User: What surface does this nanobody cover on its target, a DUF5069 domain-containing protein from Verrucomicrobiota?

Target: MPSVPGLRSAREKVGRLVYFGRMLDKVRLHARGLLPPDFVTNLGYGVPRSLDGRCCTFLGVRYEALVARVLQGGSDEEILAWAHANGTPRSDADCELFNAFMSKRGWRDDGSETLRRRIVEFGLTGKPIDTYFDLFDYDEGRAS

Starting nanobody: EVQLVESGGGLVQAGGSLRLSCVASGIIIEDSLMAWYRQPPGNERDWVATIFDRTIYYADSVKGRFTVSRDNAKNTLYLQMNSLEPEDTATYYCWDFFHNIWGQGTLVTVSS

Computed backbone of the complex, before any changes:
């Protein structure tokens, strides 16, 4: 429940993309030993597919290549430019679809059952949580 | 159970070379995202290099002077350091990204 300093909201954009900045923050915090253990198990992987994985698939880069690029340093914008240069070019329309999908993940989709379970596990029953982005905001103290 | 042990550090004169080793147990280095970091005296740890699969990335400050390699049969990661300068003085660590496991470090001192 406590906030994680240096971990931004999944809703914050870098360039045209939600979530991307948060994904970078997780790698940076992890490299410094500051990422709480519960977040470490969600880095890059998932069965089912994680949000990190979906972001990397959208960009057309491997998560491990992204990690290596983040560890080199540089700004979010430099890393996003790298991802575009080494992955799949994406139009404004592509980014709008990605943002809509990511922002609504967990609402009336195949992630909803897991989201409901997480809400209970995190002690957030009764909060107005419809999506994973909502869950993150309540769990991390950006919403109450 | 997962352990990384660095060795090969020591005192070397500027312009010299040194090879560091990182022996792993409890993980398979070939399958891991591994990195070398260094911590200069009184400073935070700085990234040096990353290896995953066949791809290796280097910090600009060491590019062309340092080479990462691994010996899968010995489950060992290496850092070959050439053309050493006093600013390379640091404790060197290897790191397994996914398990968040650090070695204890090996001190490299480069005298002028």

Expert: It covers a mostly helical patch, around the target's His30 and Ala31 and the stretch from Tyr63 to Gln72. Numbering is sequential along each chain, with no antibody scheme. All structures and binding outcomes here are computed, and none comes from an experiment. Each design is compared with the baseline, the best one so far.

User: What happens with Tyr57→Ser, Phe97→Thr and Asn100→Glu in the binder?

Expert: A large predicted loss. In the baseline, Tyr57 in CDR2 touches the target's Ala68. In CDR3, Asn100 meets target His30, while Phe97 lies against His30, Leu43, Tyr63 and Val67. The variant cannot be placed reliably. Losing aromatic surface may matter, but the edits' effects are inseparable.

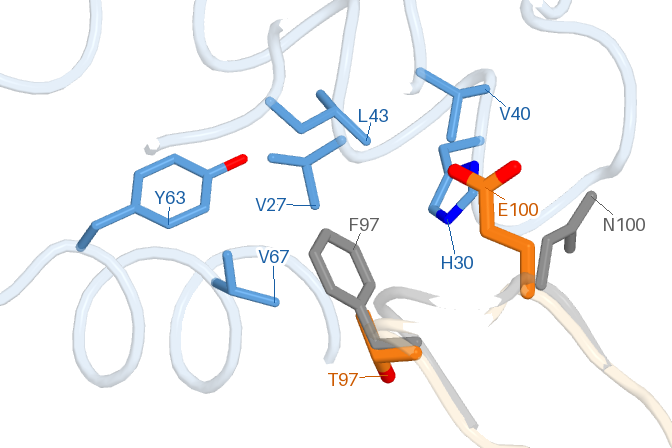
Phe97→Thr and Asn100→Glu overlaid on the baseline pose near target His30 and Tyr63, with old side chains gray, new ones orange and target residues blue. Each close-up shows one of several predicted models, with close polar atoms joined by dashes; some don't hold up in repeat predictions, and the text doesn't count them.

User: And Phe52→Asn with Phe97→Met?

Expert: The predicted loss is again large. The edits remove the CDR2 ring resting on target Glu64 and the CDR3 ring beside target Tyr63, and no dependable pose emerges. Flexible methionine may replace a flat ring poorly, though either edit could be responsible.

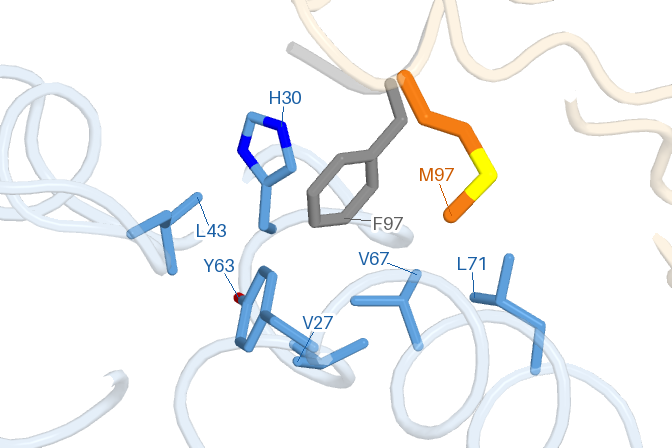
Phe97→Met overlaid on the baseline pose, near target His30, Tyr63 and Val67.

User: What about Trp95→Phe alone?

Expert: It gives a predicted loss. This CDR3 tryptophan spans the target's His30, Ala31 and Leu71. A smaller ring probably cannot bridge them, although the variant's placement is uncertain.

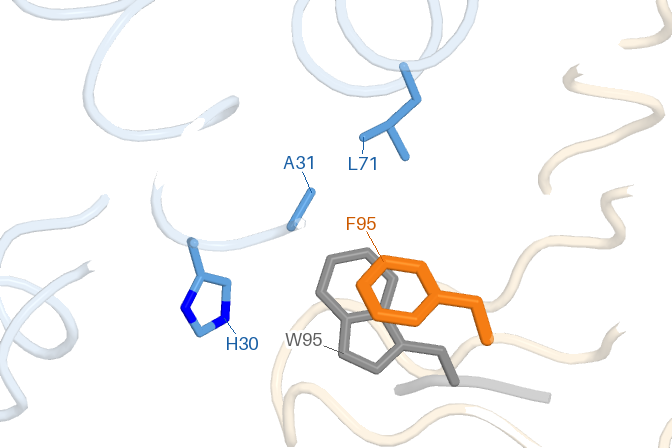
Trp95→Phe beside target His30, Ala31 and Leu71.

User: How do Ile29→Val, Thr55→Ile and Phe98→Tyr fare?

Expert: They bring a predicted gain and form the new baseline. Binder position 29 has no lasting contact either way. Thr55 only grazes target Arg62, whereas Ile55 settles against Ala65, a suitable nonpolar partner. Tyr98 keeps target Tyr45 but gives up Tyr63 and Glu64. Elsewhere, binder Asp53 gains a salt bridge to target Arg62, and binder Tyr57 reaches target Arg69 and hydrogen-bonds to Trp82. No single edit can take the credit.

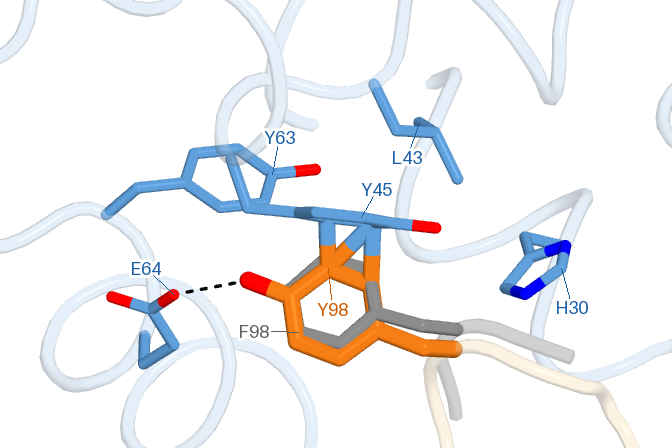
Phe98→Tyr near target Tyr45, Tyr63 and Glu64.

User: What does Leu33→Arg do?

Expert: It causes a large predicted loss. Leu33, in CDR1, sits against the target's Glu64 and Val67, and the variant finds no convincing pose. Despite the nearby acid, a long, charged side chain probably fits badly against the valine.

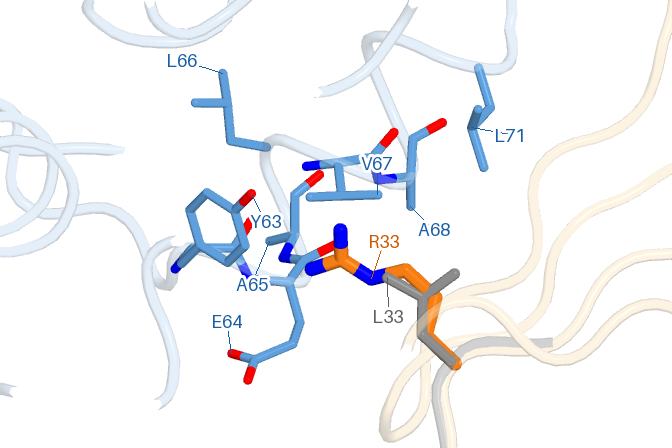
Leu33→Arg overlaid on the baseline pose, near target Glu64 and Val67.

User: And Glu30→Arg with Ile55→Thr?

Expert: That is a predicted loss. Binder position 30 has no stable contact in either form, while Thr55 lets go of target Ala65. The binder's Tyr57 also loses target Arg69 and Trp82, and its Tyr98 loses target Tyr45. The smaller, more polar residue at 55 seems the likelier cause.

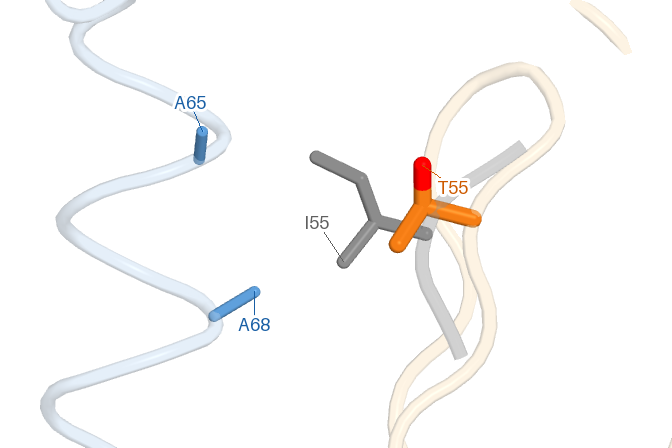
Ile55→Thr beside target Ala65 and Ala68.

User: What about Tyr98→Trp and Asn100→Thr?

Expert: Predicted binding is essentially unchanged, so the baseline stays. Trp98 trades the target's Tyr45 for Gly44, Tyr63 and Glu64, and Thr100 still touches target His30. Another large aromatic seems acceptable at 98, at least in this pairing.

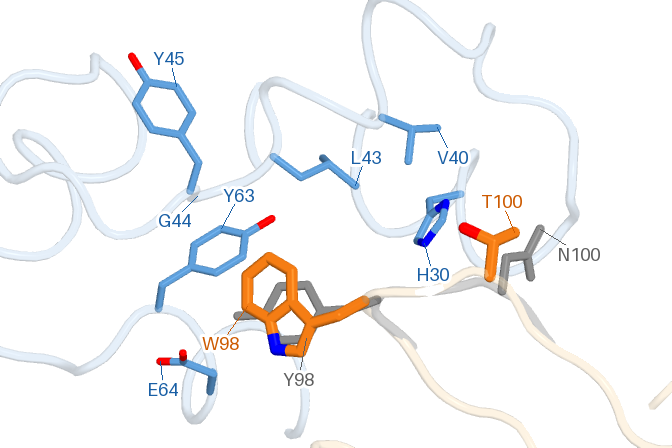
Tyr98→Trp and Asn100→Thr near target His30, Gly44, Tyr45, Tyr63 and Glu64.

User: How does Thr50→Val do?

Expert: A loss is predicted. Both side chains touch target Ala68 from CDR2, but binder Tyr57 slips away from target Arg69 and Trp82. Valine is about threonine's size, so the hydroxyl may help position this region.

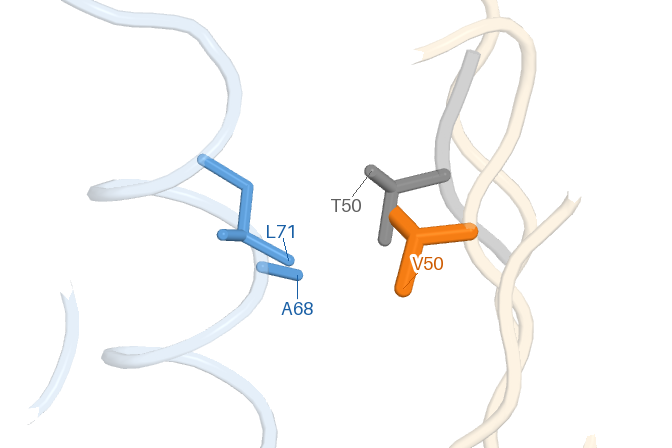
Thr50→Val beside target Ala68 and Leu71.

User: And Tyr57→Thr with His99→Arg?

Expert: This design earns a predicted gain and becomes the baseline. Thr57 keeps target Gln72 but gives up the tyrosine's contacts with Ala68, Arg69 and Trp82. Binder position 99 has no persistent partner before or after, while neighboring Tyr98 picks up target Tyr63. These contacts do not readily explain the gain.

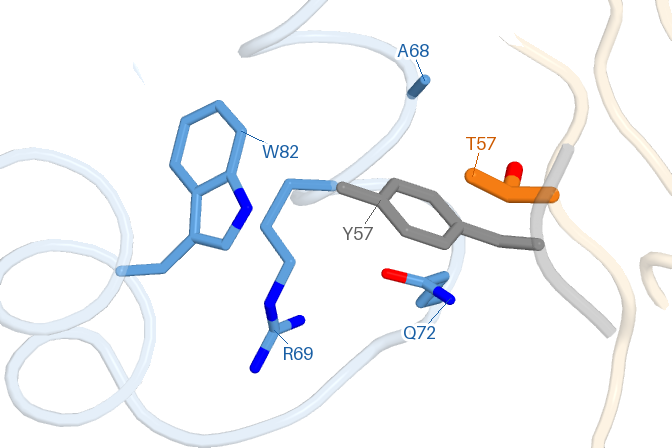
Tyr57→Thr near target Ala68, Arg69, Gln72 and Trp82.

User: What comes of Trp95→Met, Tyr98→Phe and Asn100→Tyr?

Expert: Together they produce a large predicted loss. Met95 drops the target's His30 and Ala31. Phe98 touches target Tyr45, Tyr63 and Val67 but lacks the baseline tyrosine's hydrogen bond to Glu64. Tyr100 adds a hydrogen bond to the backbone of target Gly33. Meanwhile, binder Phe97 shifts from target Leu43 and Tyr63 toward Ala31 and Leu71, and binder Thr50 leaves target Ala68. The new contacts apparently cannot repay the disrupted packing.

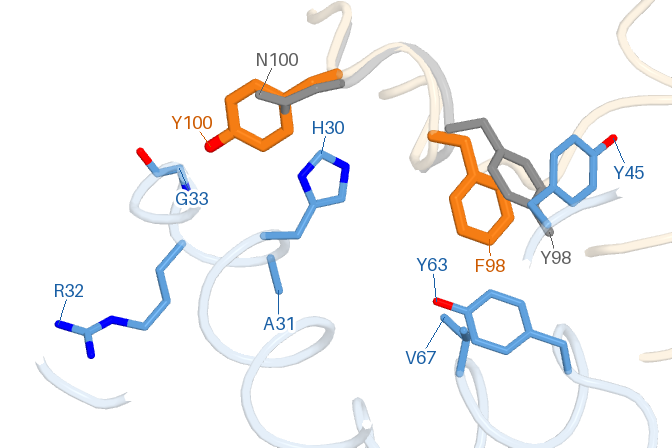
Tyr98→Phe and Asn100→Tyr near target His30, Gly33, Tyr45 and Tyr63.

User: What about Asp53→Gly?

Expert: The prediction is a large loss. Glycine removes the CDR2 carboxylate that pairs with target Arg62, and the binding pose becomes uncertain. The salt bridge probably matters, though glycine could also loosen the loop.

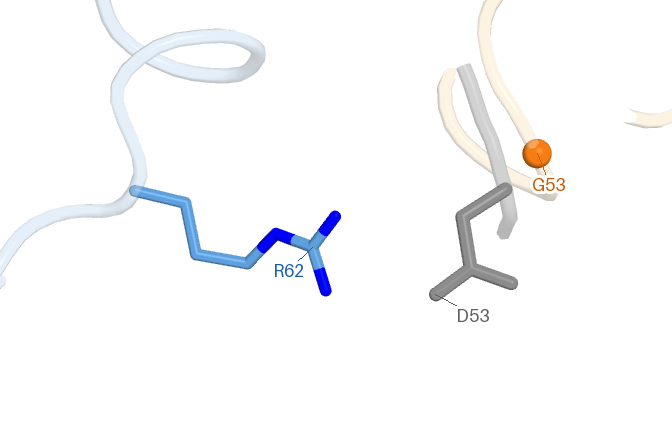
Asp53→Gly beside target Arg62.

User: And Met34→Leu?

Expert: It yields a predicted gain and joins the baseline. Neither side chain at this CDR1 position holds a target contact, so the interface offers no direct explanation. An effect on the nanobody's internal packing is possible.

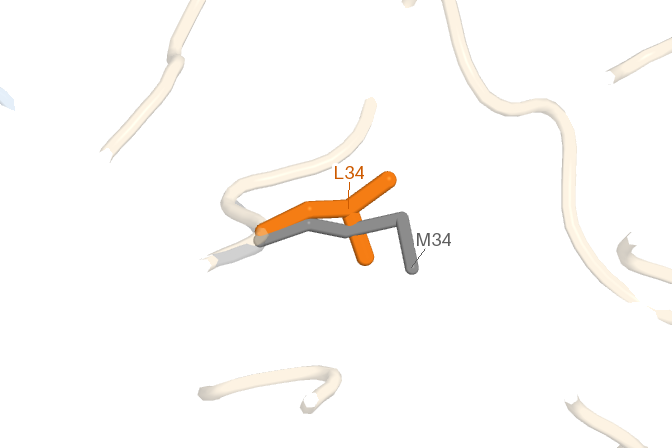
Met34→Leu, with no target residue close enough to draw.

User: How about Ile28→Thr with Glu30→Arg?

Expert: The prediction stays about level, and neither edit is kept. Both CDR1 positions lack lasting target contacts before and after, which may explain their tolerance.

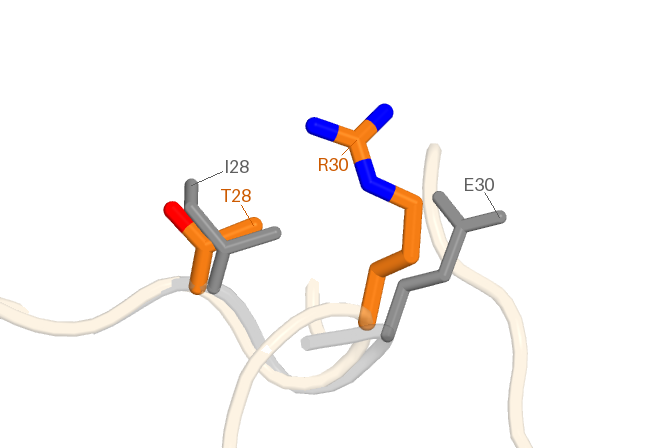
Ile28→Thr and Glu30→Arg, with no target residue within drawing range.

User: What do Thr57→Ser, Phe97→Val and Tyr98→Ser do?

Expert: They lead to a large predicted loss. Ser57 adds a hydrogen bond to target Gln72. However, Val97 touches only target Leu71, abandoning Val27, His30, Leu43, Tyr63 and Val67, and Ser98 retains only target Tyr45. The CDR2 contacts with target Arg62 and Ala65 also disappear. Small side chains probably cannot fill the space that the rings occupy.

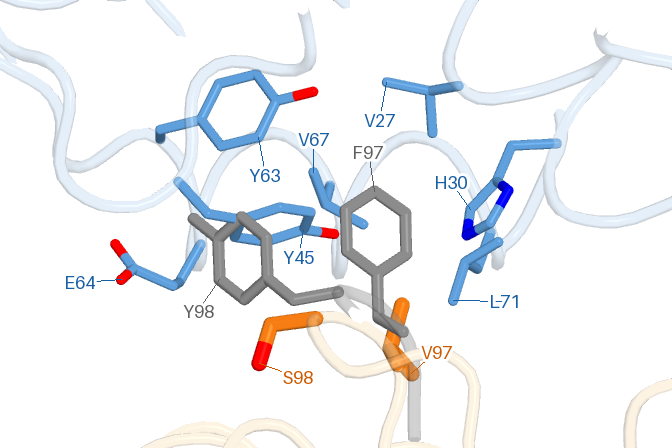
Phe97→Val and Tyr98→Ser near target His30, Tyr45, Tyr63 and Leu71.

User: And Leu33→Trp with Tyr98→Thr?

Expert: A large loss is predicted here too, with no trustworthy pose. Tryptophan may crowd the target's Glu64 and Val67, where leucine fits. Threonine removes the ring that meets target Tyr45 and Tyr63 and holds a hydroxyl out toward Glu64. Either edit could be to blame.

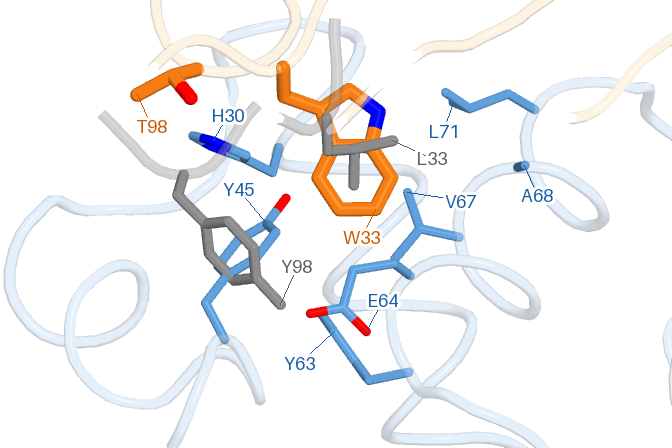
Leu33→Trp and Tyr98→Thr near target Tyr45, Tyr63, Glu64 and Val67.

User: What about Glu30→Arg by itself?

Expert: There is no appreciable predicted change, and the baseline stands. Neither residue engages the target steadily. This supports Ile55→Thr as the cause of the earlier loss when the two were paired.

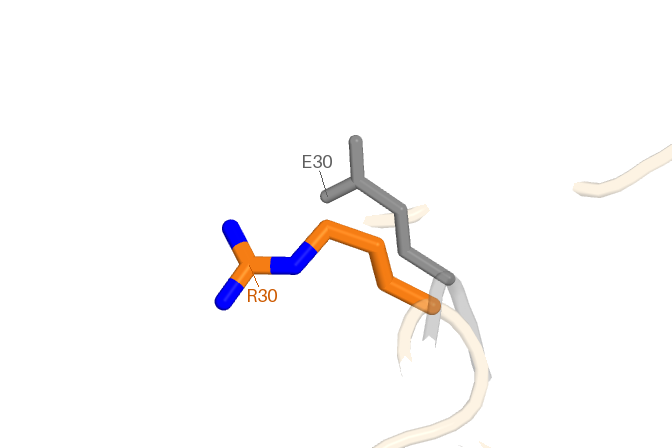
Glu30→Arg, with no target residue near enough to show.

User: Which design is best overall?

Expert: The one carrying Ile29→Val, Met34→Leu, Thr55→Ile, Tyr57→Thr, Phe98→Tyr and His99→Arg. It shows a large predicted gain over the start, with a confidently modelled interface.

Its sequence: EVQLVESGGGLVQAGGSLRLSCVASGIIVEDSLLAWYRQPPGNERDWVATIFDRIITYADSVKGRFTVSRDNAKNTLYLQMNSLEPEDTATYYCWDFYRNIWGQGTLVTVSS

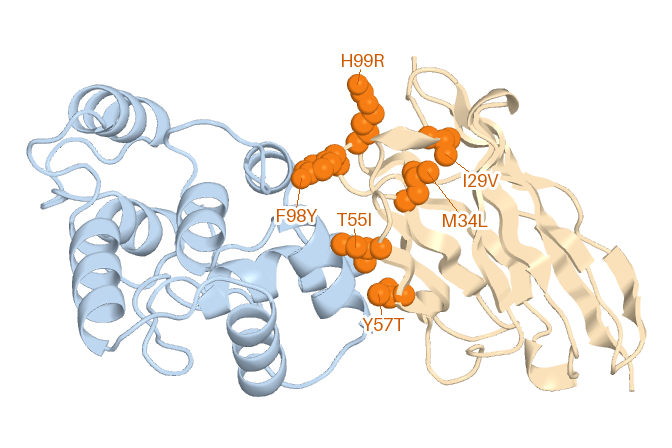
The final complex, with the target pale blue, the binder pale orange and side chains that differ from the start as orange spheres.

User: What does this target want from a binder?

Expert: The predictions favor an aromatic CDR3. Trp95 covers the target's His30 and Ala31. Phe97 nestles among target Val27, Leu43, Tyr63 and Val67, with a backbone hydrogen bond to His30. Tyr98 meets target Tyr45, Tyr63 and Glu64, and tryptophan appears tolerable in its place. Of these positions, only 95 is tested alone.

Around that core, they favor binder Leu33 against target Val67, Thr50 against target Ala68, an acidic Asp53 opposite target Arg62 and a nonpolar Ile55 on target Ala65. Binder Phe52 rests on target Arg62 and Glu64, and the unedited framework Trp47 covers target Leu71 and Gln72. A large ring at binder position 57 appears unnecessary.

They disfavor shrinking the CDR3 aromatics, removing the acid at 53, replacing Thr50 with valine, and putting arginine, or possibly any bulky residue, at 33.